# Designing a minibinder against a GrpB family protein

The target was a GrpB family protein from the bacterial phylum Bacillota, and the binder was a helical miniprotein of 73 residues.

Target sequence: MKVVVTEYNPQWPALFEAEAAHLRRVFGSELLQIHHIGSTSVPGLQAKPIIDIMPVVADIRAVDKLTEKMVELGYEALGEYGIPGRRYFRKGGENRTHHVHVFEVGSADAQRHLAFRDFLRAHPDEATRYGDLKASLARQYPDNIEAYMDGKQEYIQRVEGEALGWVSRS

Starting binder sequence: MKTLFQALKELKKELKEEAKYFKDDEEFQKIKKMTEILYDAVQINGPLGLSPEAKKQYARIRRMLFNLKHKSY

Modelled complex:
């Protein structure tokens, strides 16, 4: 798999909003919240140009009834795809454009995604450091996703811990 | 500290070695498939592969492998 990291694209929020409008129609009354998450949700953060979207729903099992509508939007429905209590969808095949991560309200994983996003939004120096790390790893390992992921893990783990502590105190 | 991603890489290597003892075992094949899916999920979810639910799934896979390896005596 090729590793692609680009400069922050100010169009990413608009790409999120465009897709979120479609998802809101699909999810209807099941949808409690919908969030732009991941690195493209942080202004100034260098990232893979994949829009990560997190719908939060009242009942995760009700999402299974939406599979046909999600496929009609161009998504591949992957069920939990390894993460219990999640419903995962992806769009764009090998030229991935969107990931949709559906969680039930109260999910710890939803909180981790939001804490990480909100922390980096509030700490531009950390966002710059993370972006520079990712860009450096992508240049060093352009065809080795495993090495790219390895290089990020310690930073992510430390920052996620800081983010969770930060949101609980603020 | 070992990340979930690193732990999954080690598990994949272990499963390659265990295949010579369990290659036709249905439970072993399920363990392999679950491991491959979780490994890919951590990669696809990008920078937050520290999911508590993913860690629980990893622990489940390890328990299944342990039970398989220790049921035959």
């Amino acid at each position: 798999m090729k590793v692609v990291v680009t400069e922050y694209n100010p169009q990413w929020p608009a790409l999120f909003e465009a897709e979120a409008a479609h998802l809101r129609r699909v999810f209807g009354s099941e949808l409690l919240q919908i969030h732009h998450i991941g690195s493209t949700s942080v202004p100034g953060l260098q990232a893979k140009p994949i829009i990560d979207i997190m719908p939060v729903v009242a009942d995760i099992r009700a999402v299974d009834k939406l599979t046909e509508k999600m496929v009609e939007l161009g998504y591949e429905a992957l069920g939990e795809y390894g993460i219990p209590g999640r419903r995962y969808f992806r769009k764009g095949g090998e030229n991935r454009t969107h990931h949709v991560h559906v969680f039930e309200v109260g999910s710890a994983d939803a909180q981790r995604h939001l804490a990480f996003r909100d922390f980096l939004r509030a700490h531009p120096d950390e966002a710059t450091r993370y972006g520079d790390l990712k860009a450096s790893l992508a240049r060093q390992y352009p065809d080795n996703i495993e090495a790219y992921m390895d290089g990020k893990q310690e930073y992510i783990q430390r920052v996620e811990g800081e983010a969770l502590g930060w949101v609980s105190r603020s | 500290m070992k990340t979930l991603f690193q732990a999954l890489k080690e598990l994949k290597k272990e499963l390659k070695e265990e295949a010579k003892y369990f290659k036709d075992d249905e439970e072993f094949q399920k363990i392999k498939k679950m491991t491959e899916i979780l490994y890919d999920a951590v990669q696809i979810n990008g920078p937050l592969g520290l999911s508590p639910e993913a860690k629980k799934q990893y622990a489940r896979i390890r328990r299944m492998l342990f039970n398989l390896k220790h049921k035959s005596y």

The site comprised a target loop from Tyr81 to Arg86, strands carrying Tyr88, His99 and His101, and helical stretches around Arg112 and from Ile145 to Glu160. All structures were computed, and each effect came from comparing predicted interfaces, not from measurement. Every design was built on the best design so far and judged against it.

## Gln57 to Arg

Gln57, in the binder's fourth helix, rested against target Pro84. Its replacement with arginine was predicted to be very harmful, leaving the binder without a reliable placement. The longer, charged side chain may have fitted poorly beside this loop.

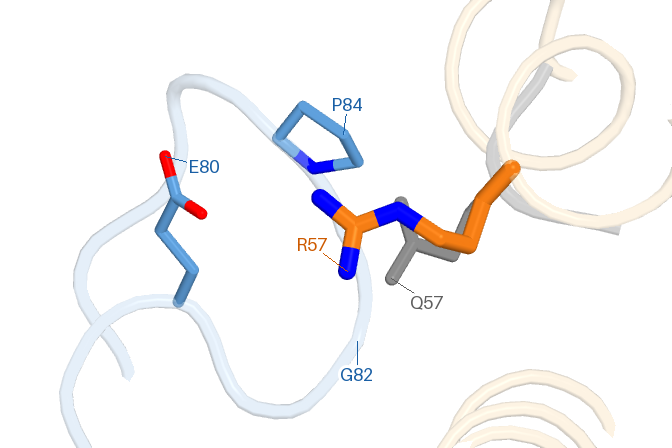
Gln57 to Arg, with the old side chain gray, the new one orange, and target Glu80, Gly82 and Pro84 blue. In every panel, a dashed line is a polar contact in that particular model; the text goes by what most predictions agree on, which may be fewer bonds.

## Phe5 to Tyr and Ile37 to Tyr

Two binder residues became tyrosine: Phe5, which lay in the first helix against target Glu146, Met149, Asp150 and Gln153, and Ile37, which touched target Tyr81 from the second. The predicted harm was large, and no dependable complex emerged. Either the added hydroxyl at position 5 or the bulky ring at 37 could have crowded the interface.

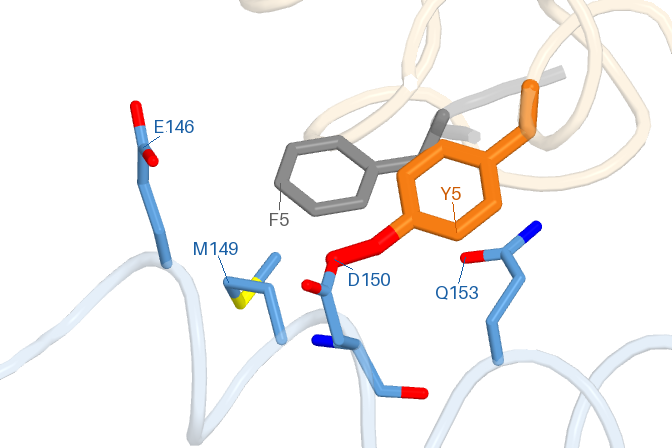
Phe5 to Tyr beside target Glu146, Met149, Asp150 and Gln153.

## Thr3 to Ser and Leu48 to Ala

This design shortened binder Thr3, a loop residue that grazed target Gln153 and Gln157, and Leu48, which met target His113 from the third helix. Together the replacements were predicted to be strongly harmful. The binder's position became uncertain, perhaps because alanine offered too little nonpolar surface, although serine may have contributed.

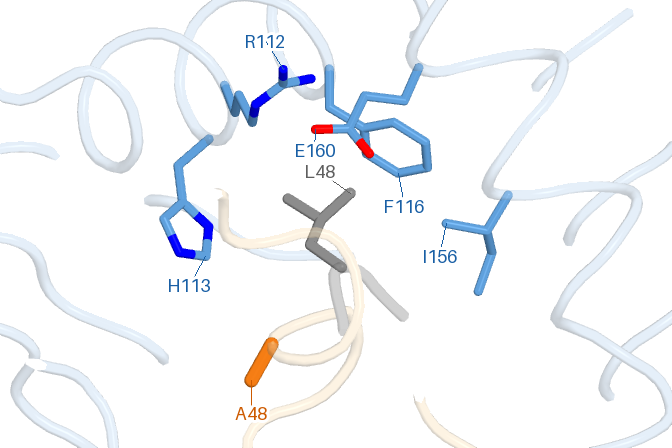
Leu48 to Ala, laid onto the earlier design's pose, near target Arg112, His113 and Phe116.

## Glu53 to Leu and Ala54 to Ile

Both replacements added hydrophobic bulk to the binder's fourth helix, where Glu53 had brushed target Ile83, Pro84 and Asp109, and Ala54 had just reached Ile83. The pair proved very harmful in the prediction, which settled on no clear arrangement of the two proteins. Such faint original contacts did not explain so large a loss.

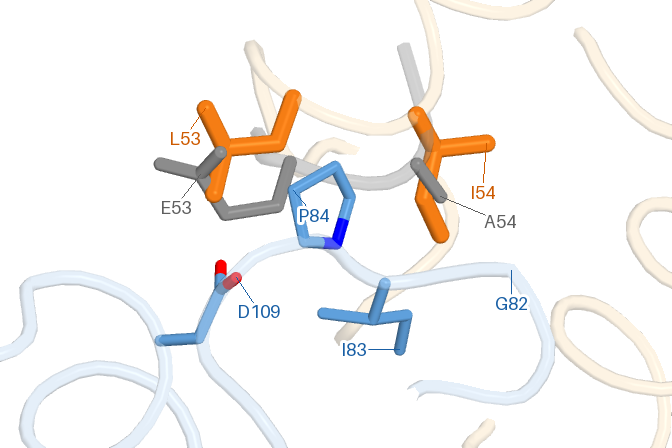
Glu53 to Leu and Ala54 to Ile near target Ile83, Pro84 and Asp109.

## Lys9 to Gln and Leu48 to Ser

Lys9, in the binder's first helix, touched target Glu146 and formed a salt bridge with Asp150, while binder Leu48 leaned on target His113. Changing them to glutamine and serine was predicted to do severe harm, and the binder could not be placed with confidence. This second setback with a small residue at 48 suggested a need for bulk there, though neither design isolated it.

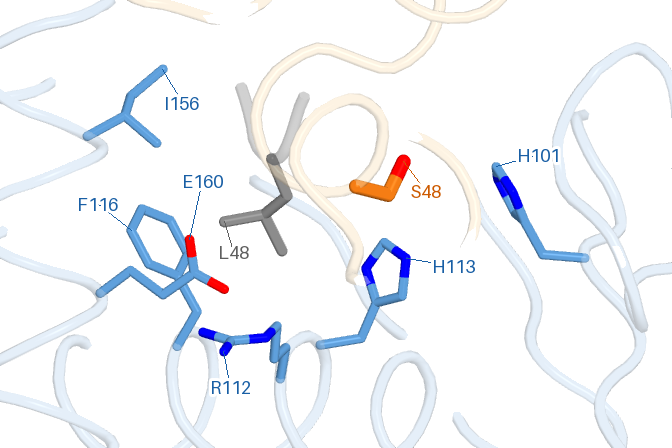
Leu48 to Ser, superimposed on the earlier design's pose, near target His101, Arg112 and His113.

## Lys9 to Ile and Leu48 to Ile

The same binder residues, Lys9 beside target Glu146 and Asp150 and Leu48 beside target His113, both became isoleucine. This was predicted to be harmless but brought no gain, so the starting sequence remained the best design so far.

Ile9 still touched target Glu146 but had no salt bridge, and Ile48 contacted target Phe103 and His113. Elsewhere, the backbone of binder Pro47 gained a hydrogen bond to target Arg112, binder Glu53 settled against target Pro84, and binder Ile44 left target Tyr88. The salt bridge thus seemed dispensable in this setting, and isoleucine probably preserved the nonpolar bulk of leucine.

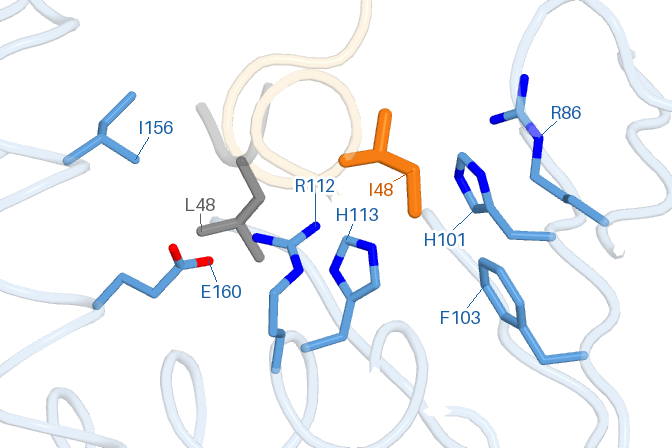
Leu48 to Ile among target His101, Phe103, Arg112 and His113.

## Ile44 to Glu and Leu50 to Gly

Ile44, in the binder's second helix, sat against target Tyr81, Tyr88 and His99. Leu50, in the third, lay on target Ile156, Gln157 and Glu160. Replacing them with glutamate and glycine was predicted to be very helpful, and both were carried forward.

Glu44 stayed against target Tyr88 and His99, hydrogen-bonded to Tyr88, and formed salt bridges with Arg90 and Arg96. Gly50 gave up the leucine's packing but made a backbone hydrogen bond to target Arg112. Binder Leu48 shifted from target His113 to Ile83, binder Asn45 packed against target His101, and binder Asp40 lost its contacts with target Tyr81. A carboxylate plausibly suited the two arginines better than a hydrocarbon did, while glycine may have eased the backbone's approach.

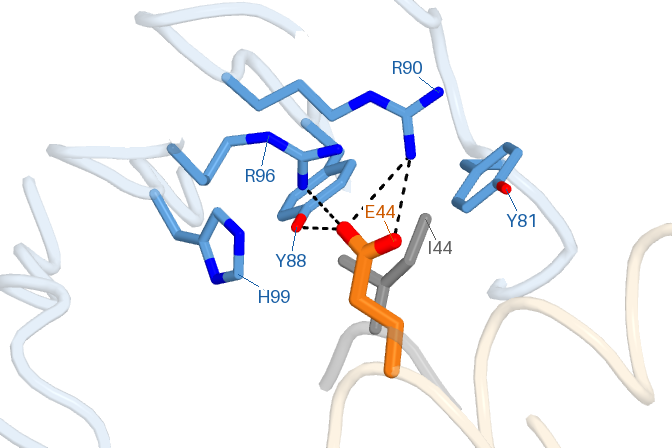
Ile44 to Glu with target Tyr81, Tyr88, Arg90, Arg96 and His99.

## Pro47 to Tyr and Ala54 to Met

Binder Pro47, in the third helix, had only glancing contact with target Arg112, Ile156 and Glu160, as did binder Ala54 with target Ile83. Enlarging them to tyrosine and methionine was predicted to be very harmful.

Tyr47 nevertheless packed against target Ile83 and His113 and hydrogen-bonded to the latter, Met54 also met Ile83, and binder Asn45 gained a hydrogen bond to target Arg86. Binder Leu48 lost its place on Ile83, so the larger residues may have competed for the same space. Added contacts did not guarantee a better design.

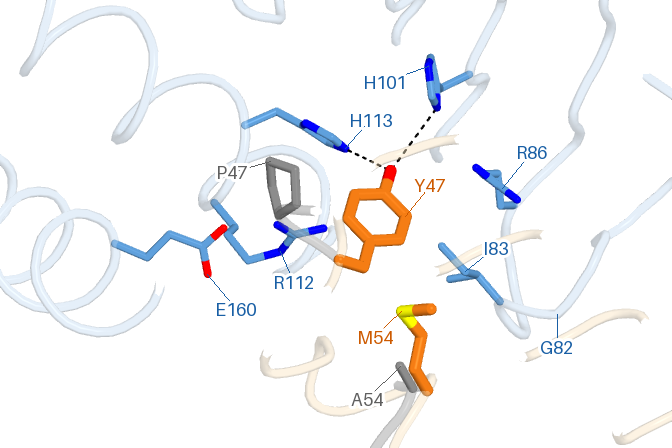
Pro47 to Tyr and Ala54 to Met around target Ile83, Arg86 and His113.

## Asp24 to Lys

Asp24 lay in a binder loop with no lasting contact with the target. Reversing its charge with lysine was predicted to be highly harmful, and no trustworthy docking remained. The contacts offered no explanation, though an effect on the binder's fold or net charge was possible.

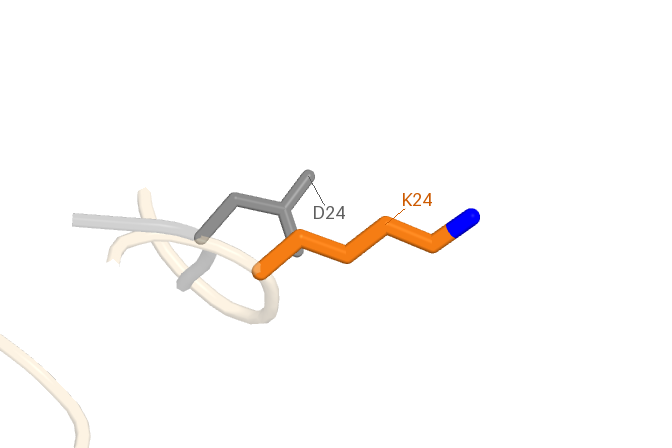
Asp24 to Lys, with no target residue close enough to be drawn.

## Glu44 to Leu

Leucine replaced binder Glu44, which had engaged target Tyr88, His99, Arg90 and Arg96. The predicted effect was harmful. Leu44 made none of those contacts and merely brushed target Met149. Binder Asp40 regained target Tyr81 and binder Ala41 moved from Tyr81 to Ile83, while binder Phe5 and Asn45 lost their packing against target Glu146 and His101, respectively. Because Gly50 was unchanged, this design supported a contribution from glutamate itself, probably through its charge and hydrogen bonding.

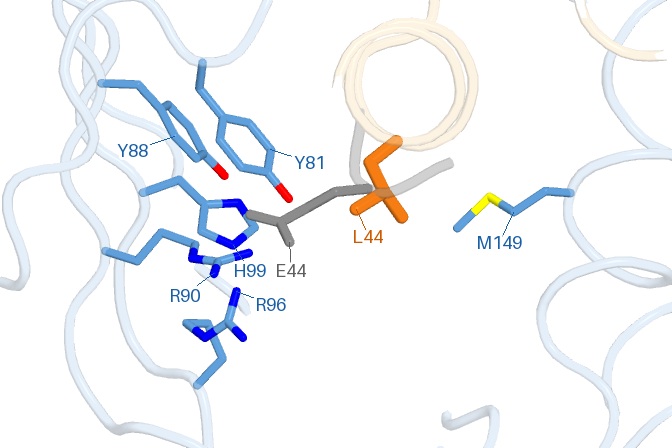
Glu44 to Leu with target Tyr88, Arg90, Arg96 and Met149.

## Ser51 to Leu

Ser51, in the loop between the binder's third and fourth helices, hydrogen-bonded to target Asp109. Leucine here was predicted to be very harmful, and the complex became poorly defined. A likely reason was that a larger side chain with no hydroxyl could not reproduce serine's close pairing with the carboxylate.

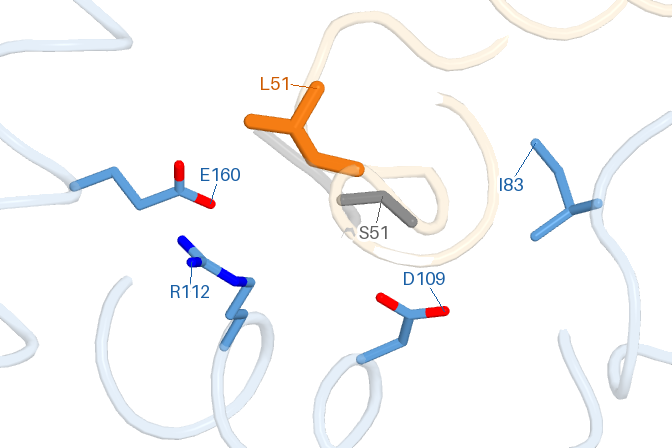
Ser51 to Leu near target Ile83, Asp109 and Arg112.

## Tyr39 to Leu and Ser51 to Lys

Tyr39, in the binder's second helix, lay against target Glu146 and hydrogen-bonded to it. It became leucine, while binder Ser51, the partner of target Asp109, became lysine. Great harm was predicted, with no convincing position for the binder. Both hydroxyl groups had been removed, and either loss could have been responsible.

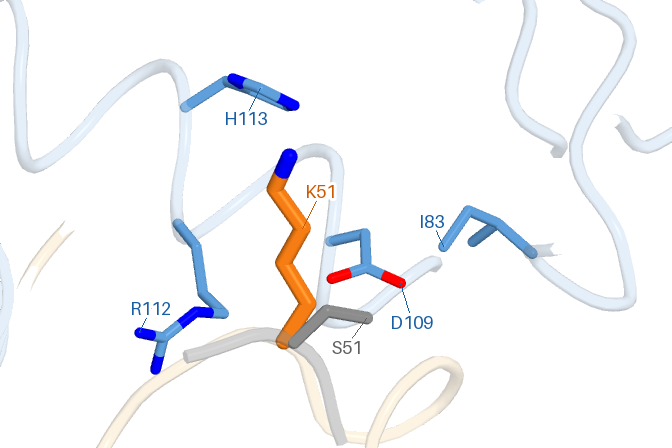
Ser51 to Lys, laid onto the earlier design's pose, near target Asp109, Arg112 and His113.

## Pro47 to Gln

Binder Pro47, in marginal contact with target Arg112, Ile156 and Glu160, became glutamine. This replacement was predicted to be helpful and joined Glu44 and Gly50 in the best design so far. Gln47 made a backbone hydrogen bond to target Arg112 and rested against His113 and Phe116. Its slender, flexible side chain may have reached a surface that proline could not, without the bulk of tyrosine.

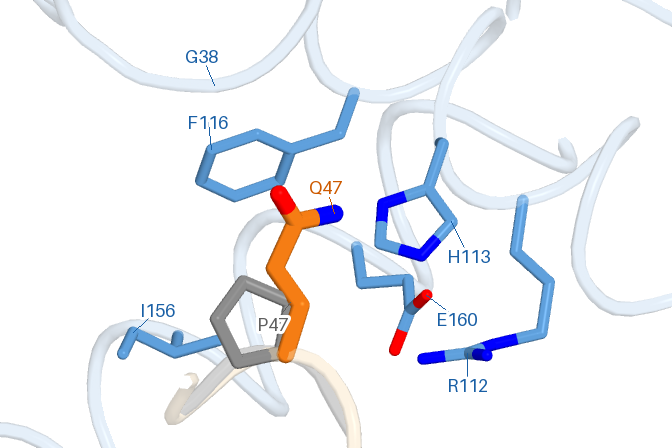
Pro47 to Gln beside target Arg112, His113, Phe116 and Glu160.

## Ser51 to Lys

Binder Ser51, still hydrogen-bonded to target Asp109, was now changed to lysine on its own. The replacement was predicted to be severely harmful and left the binding arrangement unresolved. Although lysine can pair with aspartate, it fared as poorly as leucine, suggesting that size and hydrogen-bond geometry mattered more here than opposite charge.

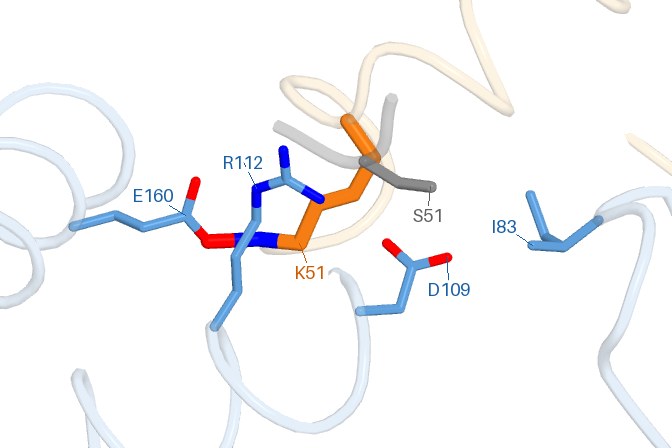
Ser51 to Lys with target Ile83, Asp109, Arg112 and Glu160.

## Thr3 to His and Lys9 to Asn

By this stage binder Thr3 lay against target Gln153 and Glu154, and binder Lys9 retained its contact with target Glu146 and salt bridge to Asp150. Introducing histidine and asparagine was predicted to be very harmful, and the binder found no secure placement. The ring may have been awkward at position 3, or asparagine may have packed less well than lysine or isoleucine at 9.

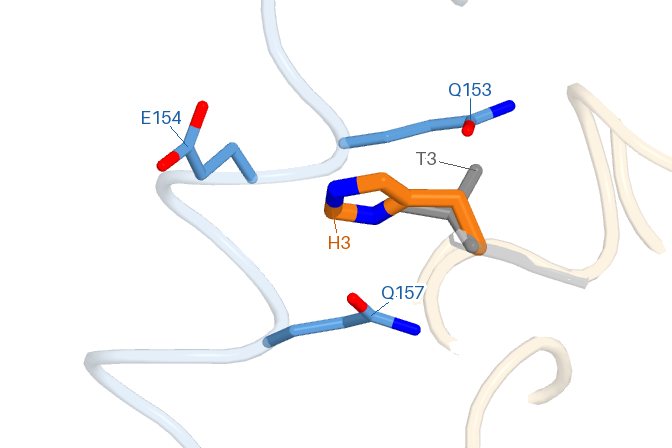
Thr3 to His near target Gln153, Glu154 and Gln157.

## Ala41 to Ser and Val42 to Ile

In the binder's second helix, Ala41 touched target Tyr81, and Val42 skimmed target Met149 and Gln153. Serine and isoleucine at these positions were predicted to be helpful, and both were kept.

Ser41 stayed against target Tyr81 and added hydrogen bonds to that residue's backbone and to Arg86. Ile42 made the same faint contacts as valine. The new hydroxyl offered the more evident explanation, but neither replacement was tested alone.

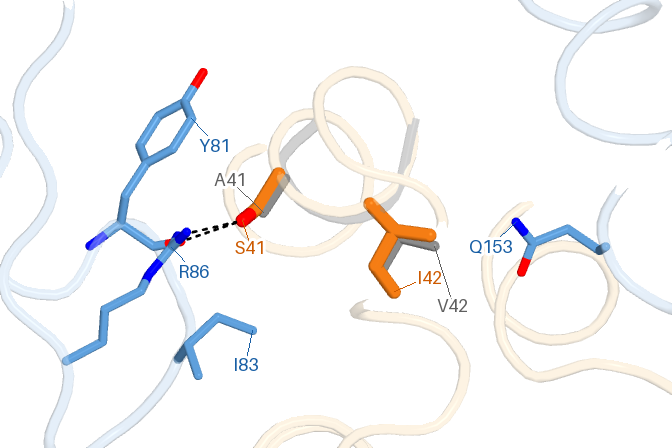
Ala41 to Ser and Val42 to Ile with target Tyr81, Arg86 and Gln153.

## The final design

The best design overall combined Ala41 to Ser, Val42 to Ile, Ile44 to Glu, Pro47 to Gln and Leu50 to Gly. It was predicted to be far better than the start, with a confidently modelled interface.

Final binder sequence: MKTLFQALKELKKELKEEAKYFKDDEEFQKIKKMTEILYDSIQENGQLGGSPEAKKQYARIRRMLFNLKHKSY

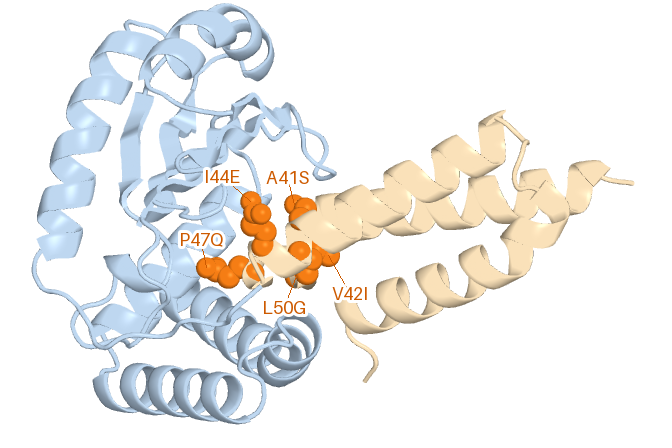
The whole final complex, with the target pale blue, the binder pale orange, and side chains that differ from the start as orange spheres.

## What this target wanted from a binder

The predictions favored a largely polar stretch from binder position 41 to 51. Single replacements gave the clearest support for an acidic residue at 44, facing target Arg90, Arg96 and Tyr88; a flexible glutamine at 47, against target His113 and Phe116; and a small hydroxyl side chain at 51, beside target Asp109. Paired replacements pointed less directly to serine at 41 with isoleucine at 42, a sizeable aliphatic residue at 48, and glycine at 50.

The favored design also kept binder Asn45, never varied, hydrogen-bonded to target Tyr88, His99 and His101. Binder Phe5, Lys9 and Tyr39 covered the target helix around Glu146, and binder Gln57 met target Pro84.

The predictions argued against leucine at binder position 44, leucine or lysine at 51, arginine at 57 and lysine at 24. With less certainty about the individual cause, they also disfavored shrinking residue 48 or adding hydrophobic bulk at 53 and 54, next to target Ile83.